# Tuning a minibinder against a bacterial N-acetyltransferase

The starting design is a 68-residue minibinder that sits against a helix and its neighbouring loops on a bacterial N-acetyltransferase.

Target sequence: MTELENEDMIAEYDRIVVRTLEPADLDAMVRIDAKITGRSRRDYFQLKLDEALRDSRVRVSLGAEVDGLLAGFLMGRLWFGEFGVAEPVATLDTIGVDPDRPRCGIGSALMRQFMTNLRGMGVERLQTQAEWNEWGLLHFLESFGFQPRPRLHLETRIDQR

Starting binder: SKVSEYISEKDYDLTDLGDILRLKEQLAKFSDADVKAFIEEQGGYIDFAGDKITFEEMASILAPVRAH

Predicted starting complex, target first:
């Protein structure tokens, strides 16, 4: 009974509407990110949102609304013929879910819609990167079938002295 | 090490994200000293899908879980 009652309460409060991100979403995205990270990263999200909305044919980035308010976002990109690969590849650049709405399925709703949209575009591969200390993100990615690829991620520093 | 009484690296496919996450969860149950001893037994690092993780890196990786 308790578990059934909890599921009923969650279902009654959480209707998730997933849609394409819009320029007006910036403030909400910055606010959600600040709740997660403790930092205001407006310049970063302005840049990413501008990139995500530049070409309407490749707008794959999504927002999730609950009660008419943005409660989560997912930003991705499409790559056509890049890196010696003829087939299109999508990347997941970032995902954020309002921590004041935990366990409402917002992240899963965003990812499922993203993958559905990618499938409709004929995209078969979705890639991302994460740090090993991002436990929640890594568990989330694993739940959607993400696996490491046998490739090196290589970095060098450019001397800025 | 105390870790090796419960964990063998050979029981994990460290190219599979699920197995890597399960190993990390198990390591988080031990002290830094025990994890350090375990990593030293493995030759100084654990190989996560080609990413060679030293004890210092592992301690940083495990810290968020231990802060819960």

Binder helix 2 supplies much of the interface: Leu17 rests on target Glu142, Leu21 on target Leu138, His139 and Glu142, and Lys24 and Glu25 on target Trp135. Binder Ile20, Phe48 and Ile61 gather around target Trp132.

All structures and binding effects here are model predictions, not laboratory measurements. Each mutant is built from, and compared with, the incumbent, the best design so far.

## 1. P64N

What happens when Pro64, in binder helix 4, becomes asparagine?

Prediction: Predicted affinity decreases sharply, and the starting design stays. The proline only grazes target Asn133, yet the mutant has no reliable placement. So faint a contact does not explain the loss.

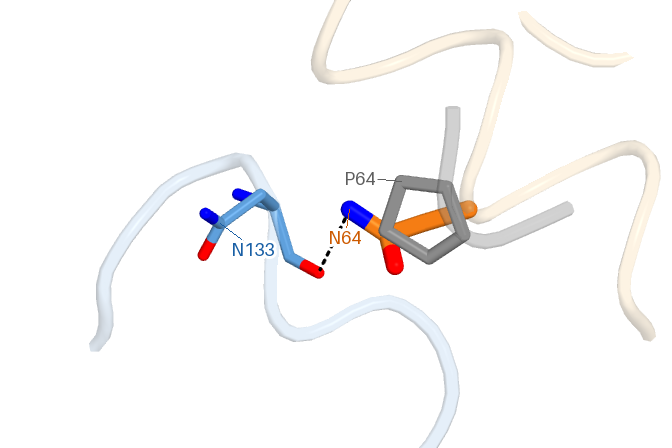
P64N beside target Asn133, with the old side chain gray, the new one orange and the target blue. Dashes in these pictures mark polar contacts in a single prediction; the text goes by what most predictions agree on, which may be fewer bonds.

## 2. G18R, K24Y, V65F

How do larger side chains at these three binder positions fare?

Prediction: The mutant is predicted to bind far more weakly and is discarded. Binder Gly18 brushes target Glu142, Lys24 hydrogen-bonds to the backbone of target Trp132, and Lys24 and Val65 lean on target Trp135. The mutant cannot be placed with confidence. Crowding is plausible, but no single mutation can be blamed.

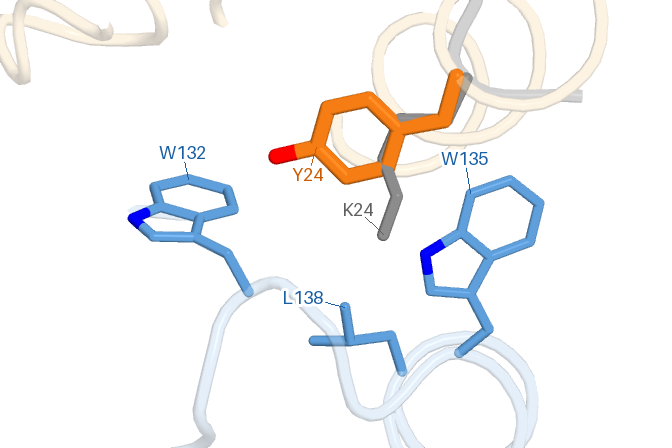
K24Y with target Trp132, Trp135 and Leu138.

## 3. Q26E

What does a negative charge at position 26 of binder helix 2 do?

Prediction: The predicted effect is positive, and this mutant becomes the incumbent. Neither glutamine nor glutamate steadily contacts the target, so contacts do not explain the gain.

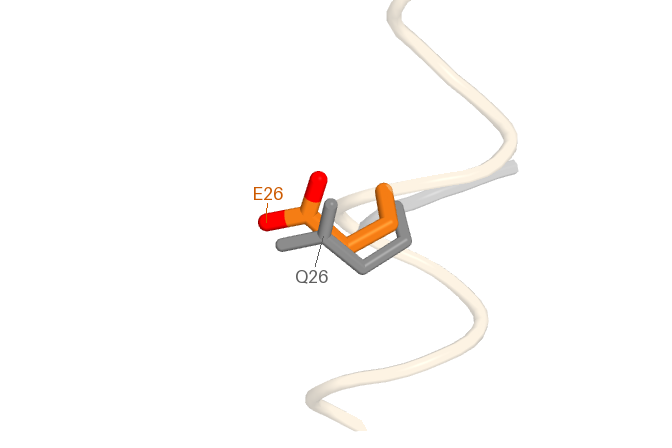
Q26E, with no target residue near enough to draw.

## 4. F48L

What follows when leucine replaces Phe48 in binder strand 1?

Prediction: Predicted affinity decreases, so the incumbent stands. Leucine still meets target Trp132, but binder Leu17 loses its contact with that residue. A smaller, nonaromatic side chain may alter the packing around the indole ring in this background.

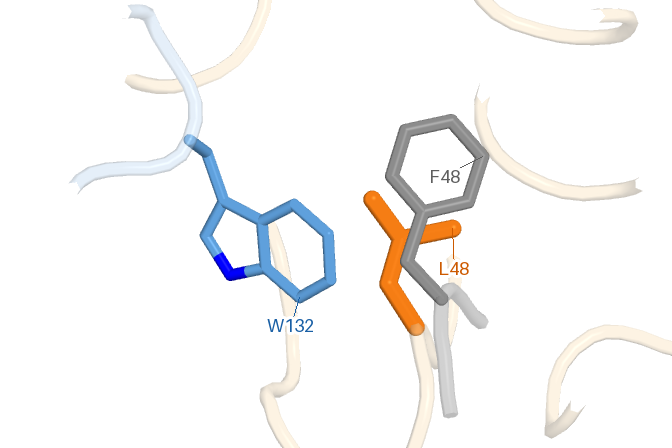
F48L against target Trp132.

## 5. P64N

How does P64N fare in a binder that now carries Q26E?

Prediction: It is predicted to be severely damaging and is dropped. A design whose proline skims target Asn133 again gives way to one with no dependable binding mode, and the contacts offer no clear reason.

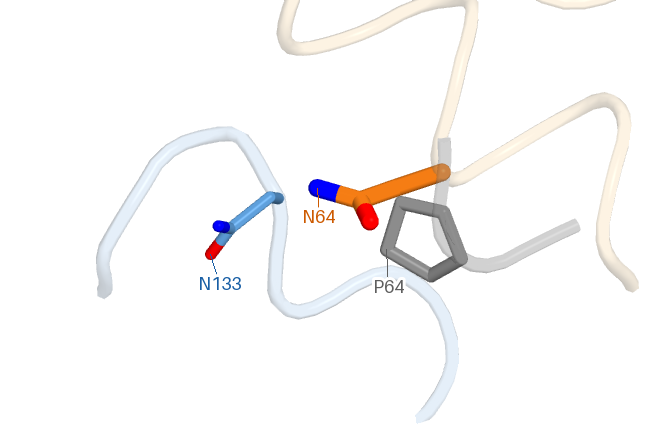
P64N near target Asn133.

## 6. A49F

What is the effect of phenylalanine in place of binder loop residue Ala49?

Prediction: The predicted effect is strongly negative, and alanine stays. Its methyl group rests against target Pro148, whereas the mutant has no convincing position on the target. There may be too little room for a ring.

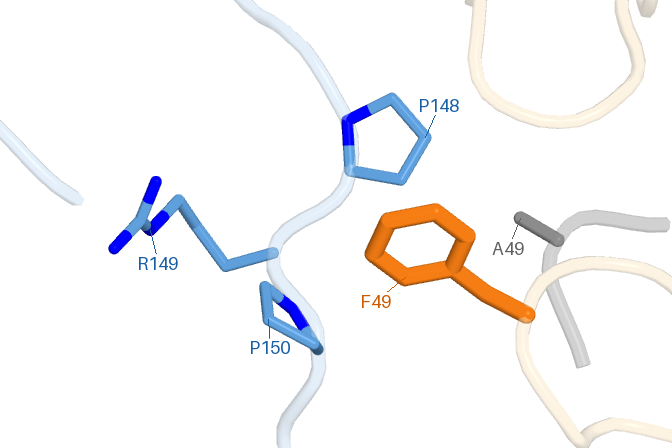
A49F with target Pro148, Arg149 and Pro150.

## 7. D16N, K24F, P64N

What happens when P64N comes with D16N in a binder loop and K24F in helix 2?

Prediction: This mutant is predicted to bind more tightly and takes over as incumbent. Binder Phe24 gives up lysine's hydrogen bond but lies against target Trp132 and Trp135, natural partners for an aromatic ring. Binder Asn64 hydrogen-bonds to the backbone of target Asn133, while Asn16 loses aspartate's bond to target Gln147.

Target Trp132 gains packing from binder Asp51 and Ile53 but loses Leu17. Target Trp135 gains binder Leu21 but loses Leu62 and its bond to the Ile61 backbone. No mutation can take sole credit, and the effect of P64N appears to depend on its company.

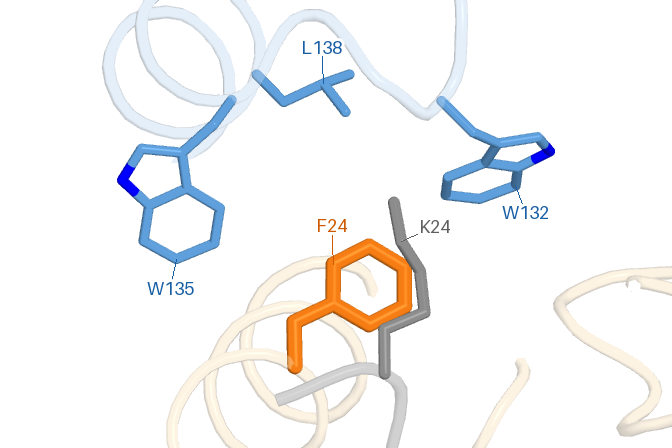
K24F with target Trp132, Trp135 and Leu138.

## 8. L17R, L21V

How does binder helix 2 respond when these leucines become arginine and valine?

Prediction: Predicted affinity decreases steeply, leaving the incumbent in place. Binder Leu17 lies on target Glu142 and bonds through its backbone to target Gln147, while Leu21 covers target Trp135, Leu138 and Glu142. No trustworthy complex emerges for the mutant, perhaps because added charge and a shorter side chain disrupt this packing.

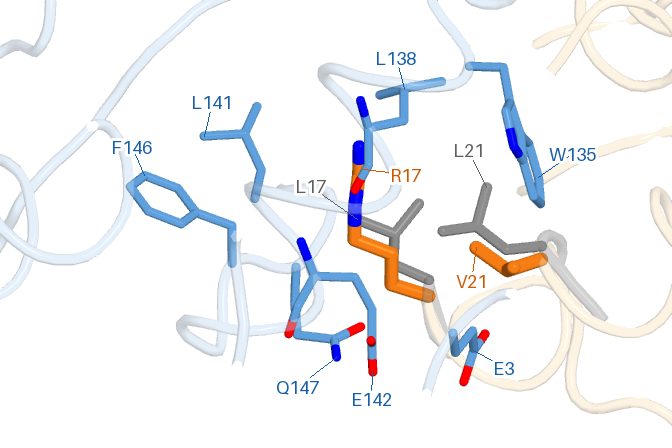
L17R and L21V, laid onto the earlier design's pose, with target Glu3, Trp135, Leu138, Leu141, Glu142, Phe146 and Gln147.

## 9. L21A

What if binder Leu21 alone becomes alanine?

Prediction: The mutant is predicted to bind much more weakly and is set aside. Its placement is uncertain, but a methyl group probably cannot span target Trp135, Leu138 and Glu142 as leucine does.

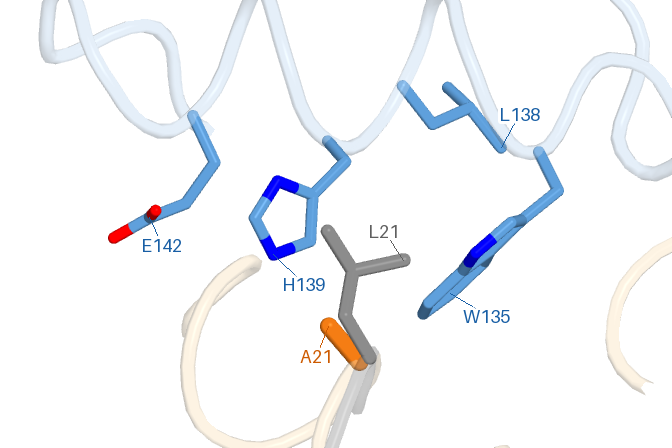
L21A with target Trp135, Leu138, His139 and Glu142.

## 10. L17I, I20M, L21N

What comes of these three mutations along binder helix 2?

Prediction: The combination is predicted to be highly damaging and is not kept. The original side chains lie across target Trp132, Trp135, Leu138 and Glu142; the new ones cannot be located reliably. Polar asparagine may suit that patch poorly, though its effect is not isolated.

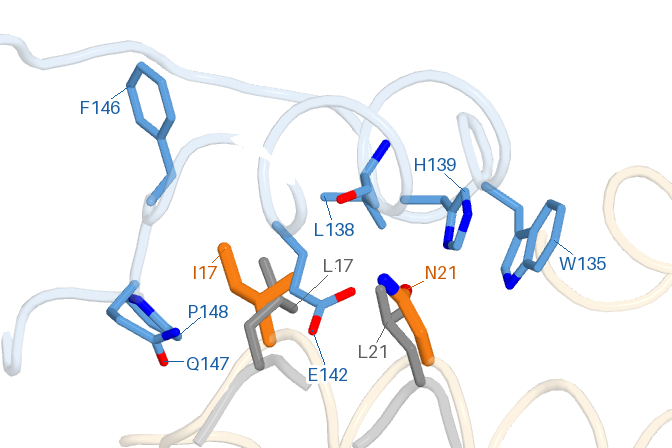
L17I and L21N with target Trp135, Leu138, His139, Glu142, Phe146, Gln147 and Pro148.

## 11. I61L

What happens when Ile61 in binder helix 4 becomes its isomer, leucine?

Prediction: The predicted effect is large and negative, so isoleucine remains. It nestles against target Trp132 and Asn133, which leucine hardly reaches, and binder Ser60 loses its hydrogen bond to target Asn133. With size unchanged, the position of the branch seems to matter.

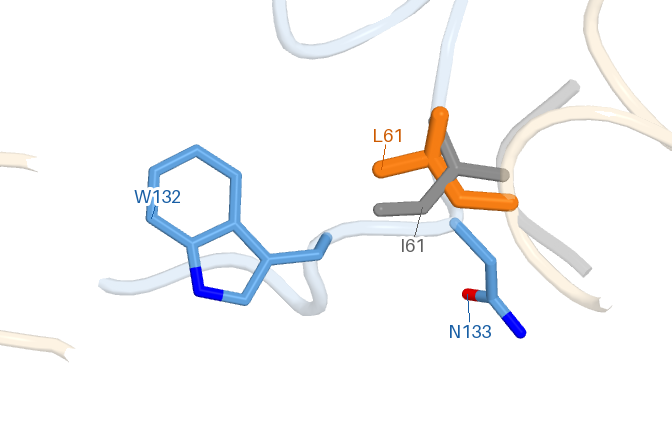
I61L beside target Trp132 and Asn133.

## 12. N16D, L21F, E25D

How does restoring binder Asp16 combine with L21F and E25D?

Prediction: Predicted affinity decreases greatly, and the incumbent holds. Binder Asp16 regains its bond to target Gln147, Phe21 adds target His139 to its contacts, and Leu17 reaches target Pro148. However, binder Asp25 scarcely meets target Trp135, and target Asn133 loses its contacts with binder Ser60, Ile61 and Asn64. Those losses suggest that helix 4 shifts, but the responsible mutation is unknown.

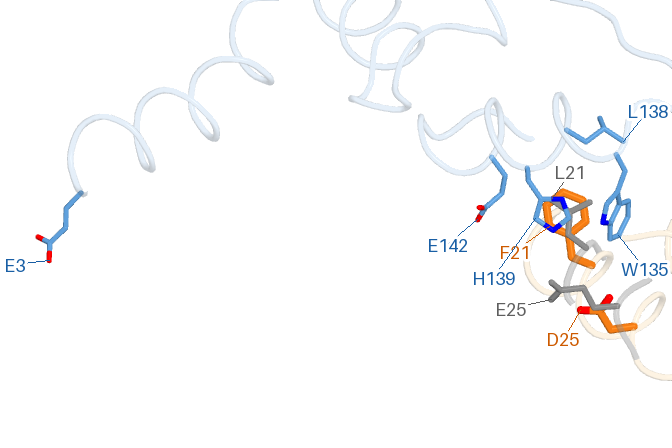
L21F and E25D with target Glu3, Trp135, Leu138, His139 and Glu142.

## 13. S60G

What does glycine do in place of Ser60 in binder helix 4?

Prediction: The mutation is predicted to be tolerated, with about the same affinity, and is not adopted. Serine's hydrogen bond to target Asn133 disappears, while binder Leu21 gains contact with target His139. The bond may be dispensable, or its loss offset.

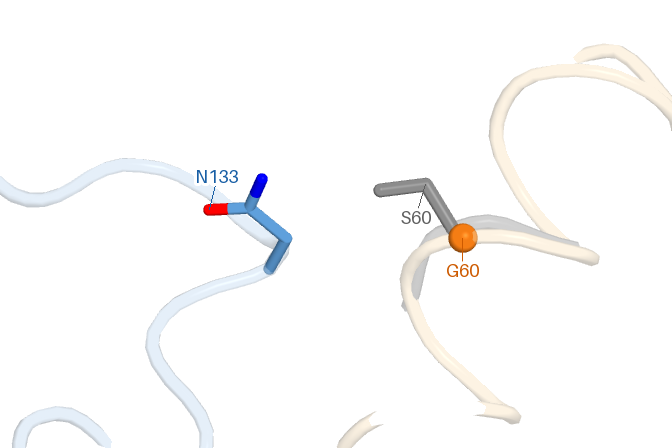
S60G near target Asn133.

## 14. F48L, S60D

What results from pairing F48L with aspartate at binder position 60?

Prediction: Predicted affinity increases, making this the new incumbent. Binder Leu48 keeps the contact with target Trp132, and Asp60 the hydrogen bond to target Asn133. Binder Asp51 stops packing against that tryptophan, and Asn64 loses its bond to the target backbone.

A carboxylate may accept a stronger hydrogen bond than serine does. But S60D is never tried alone, and F48L alone lowers predicted affinity in an earlier background, so the credit remains unassigned.

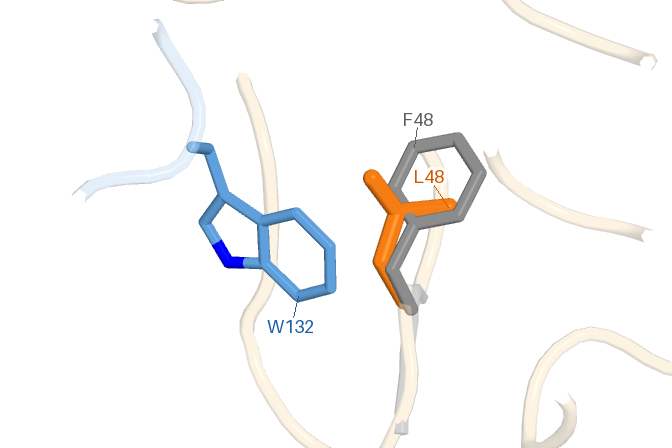
F48L beside target Trp132.

## 15. L21F, I53Y, D60H

How do rings at these three binder positions fare?

Prediction: The mutant is predicted to bind far more weakly and is rejected. In the incumbent, Leu21 fits against the target helix, Ile53 against target Trp132, and Asp60 bonds to target Asn133. The mutant has no credible bound arrangement, possibly because of the added bulk.

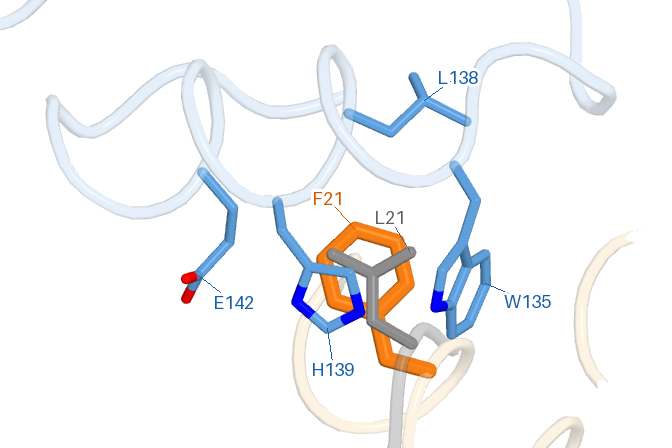
L21F with target Trp135, Leu138, His139 and Glu142.

## 16. E25A

What if Glu25 in binder helix 2 becomes alanine?

Prediction: Predicted affinity is essentially unchanged, and the incumbent keeps glutamate. Alanine retains little of glutamate's packing against target Trp135, suggesting that this contact is not essential.

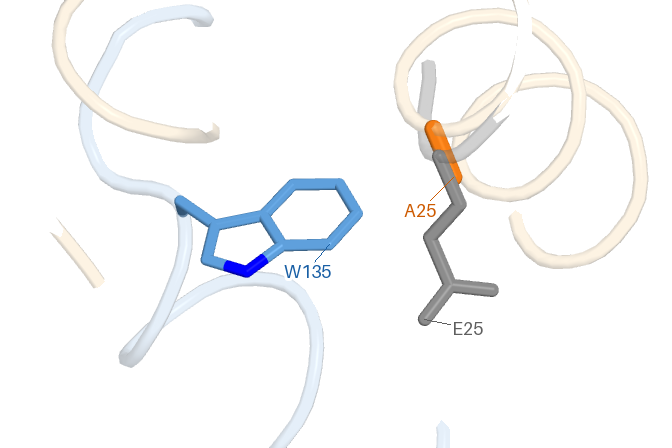
E25A next to target Trp135.

## The overall best design

Mutant 14 is the best design and is predicted to bind far more tightly than the start. It carries D16N, K24F, Q26E, F48L, S60D and P64N.

Final binder: SKVSEYISEKDYDLTNLGDILRLFEELAKFSDADVKAFIEEQGGYIDLAGDKITFEEMADILANVRAH

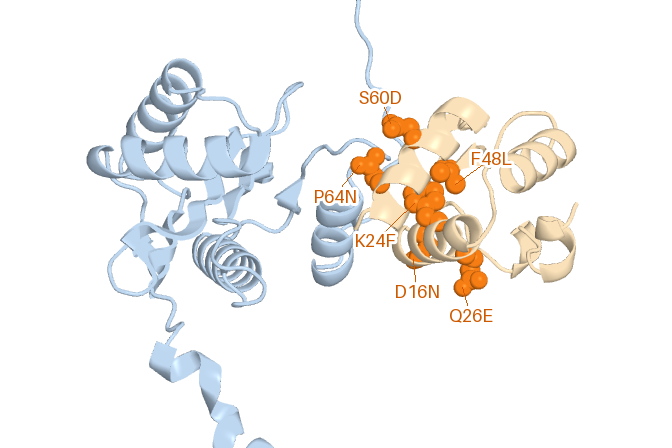
The final complex, with the target pale blue, the binder pale orange and side chains that differ from the start as orange spheres.

## What this target wants

The predictions favor closely fitted hydrophobic cover for target Trp132 and Trp135. Binder Ile20, Leu48, Ile53 and Ile61 surround the former, Leu21 and Val65 meet the latter, and aromatic Phe24 bridges both. Binder Leu17 and Leu21 carry the packing along the target helix. Hydrogen bonds link binder Asp51 to target Trp132, Asp60 to target Asn133, and the Leu17 backbone to target Gln147.

Single mutations most clearly support leucine at binder position 21, a small residue at 49 and β-branched isoleucine at 61. Glu26 helps without a steady contact, and positions 25 and 60 tolerate trimming. Asn16, Phe24, Leu48, Asp60 and Asn64 are supported only in combination.

The predictions argue against shrinking binder Leu21, placing a ring at 49, moving the branch at 61, or introducing P64N alone. Combinations that put a polar or aromatic residue at 21 are also predicted to be damaging.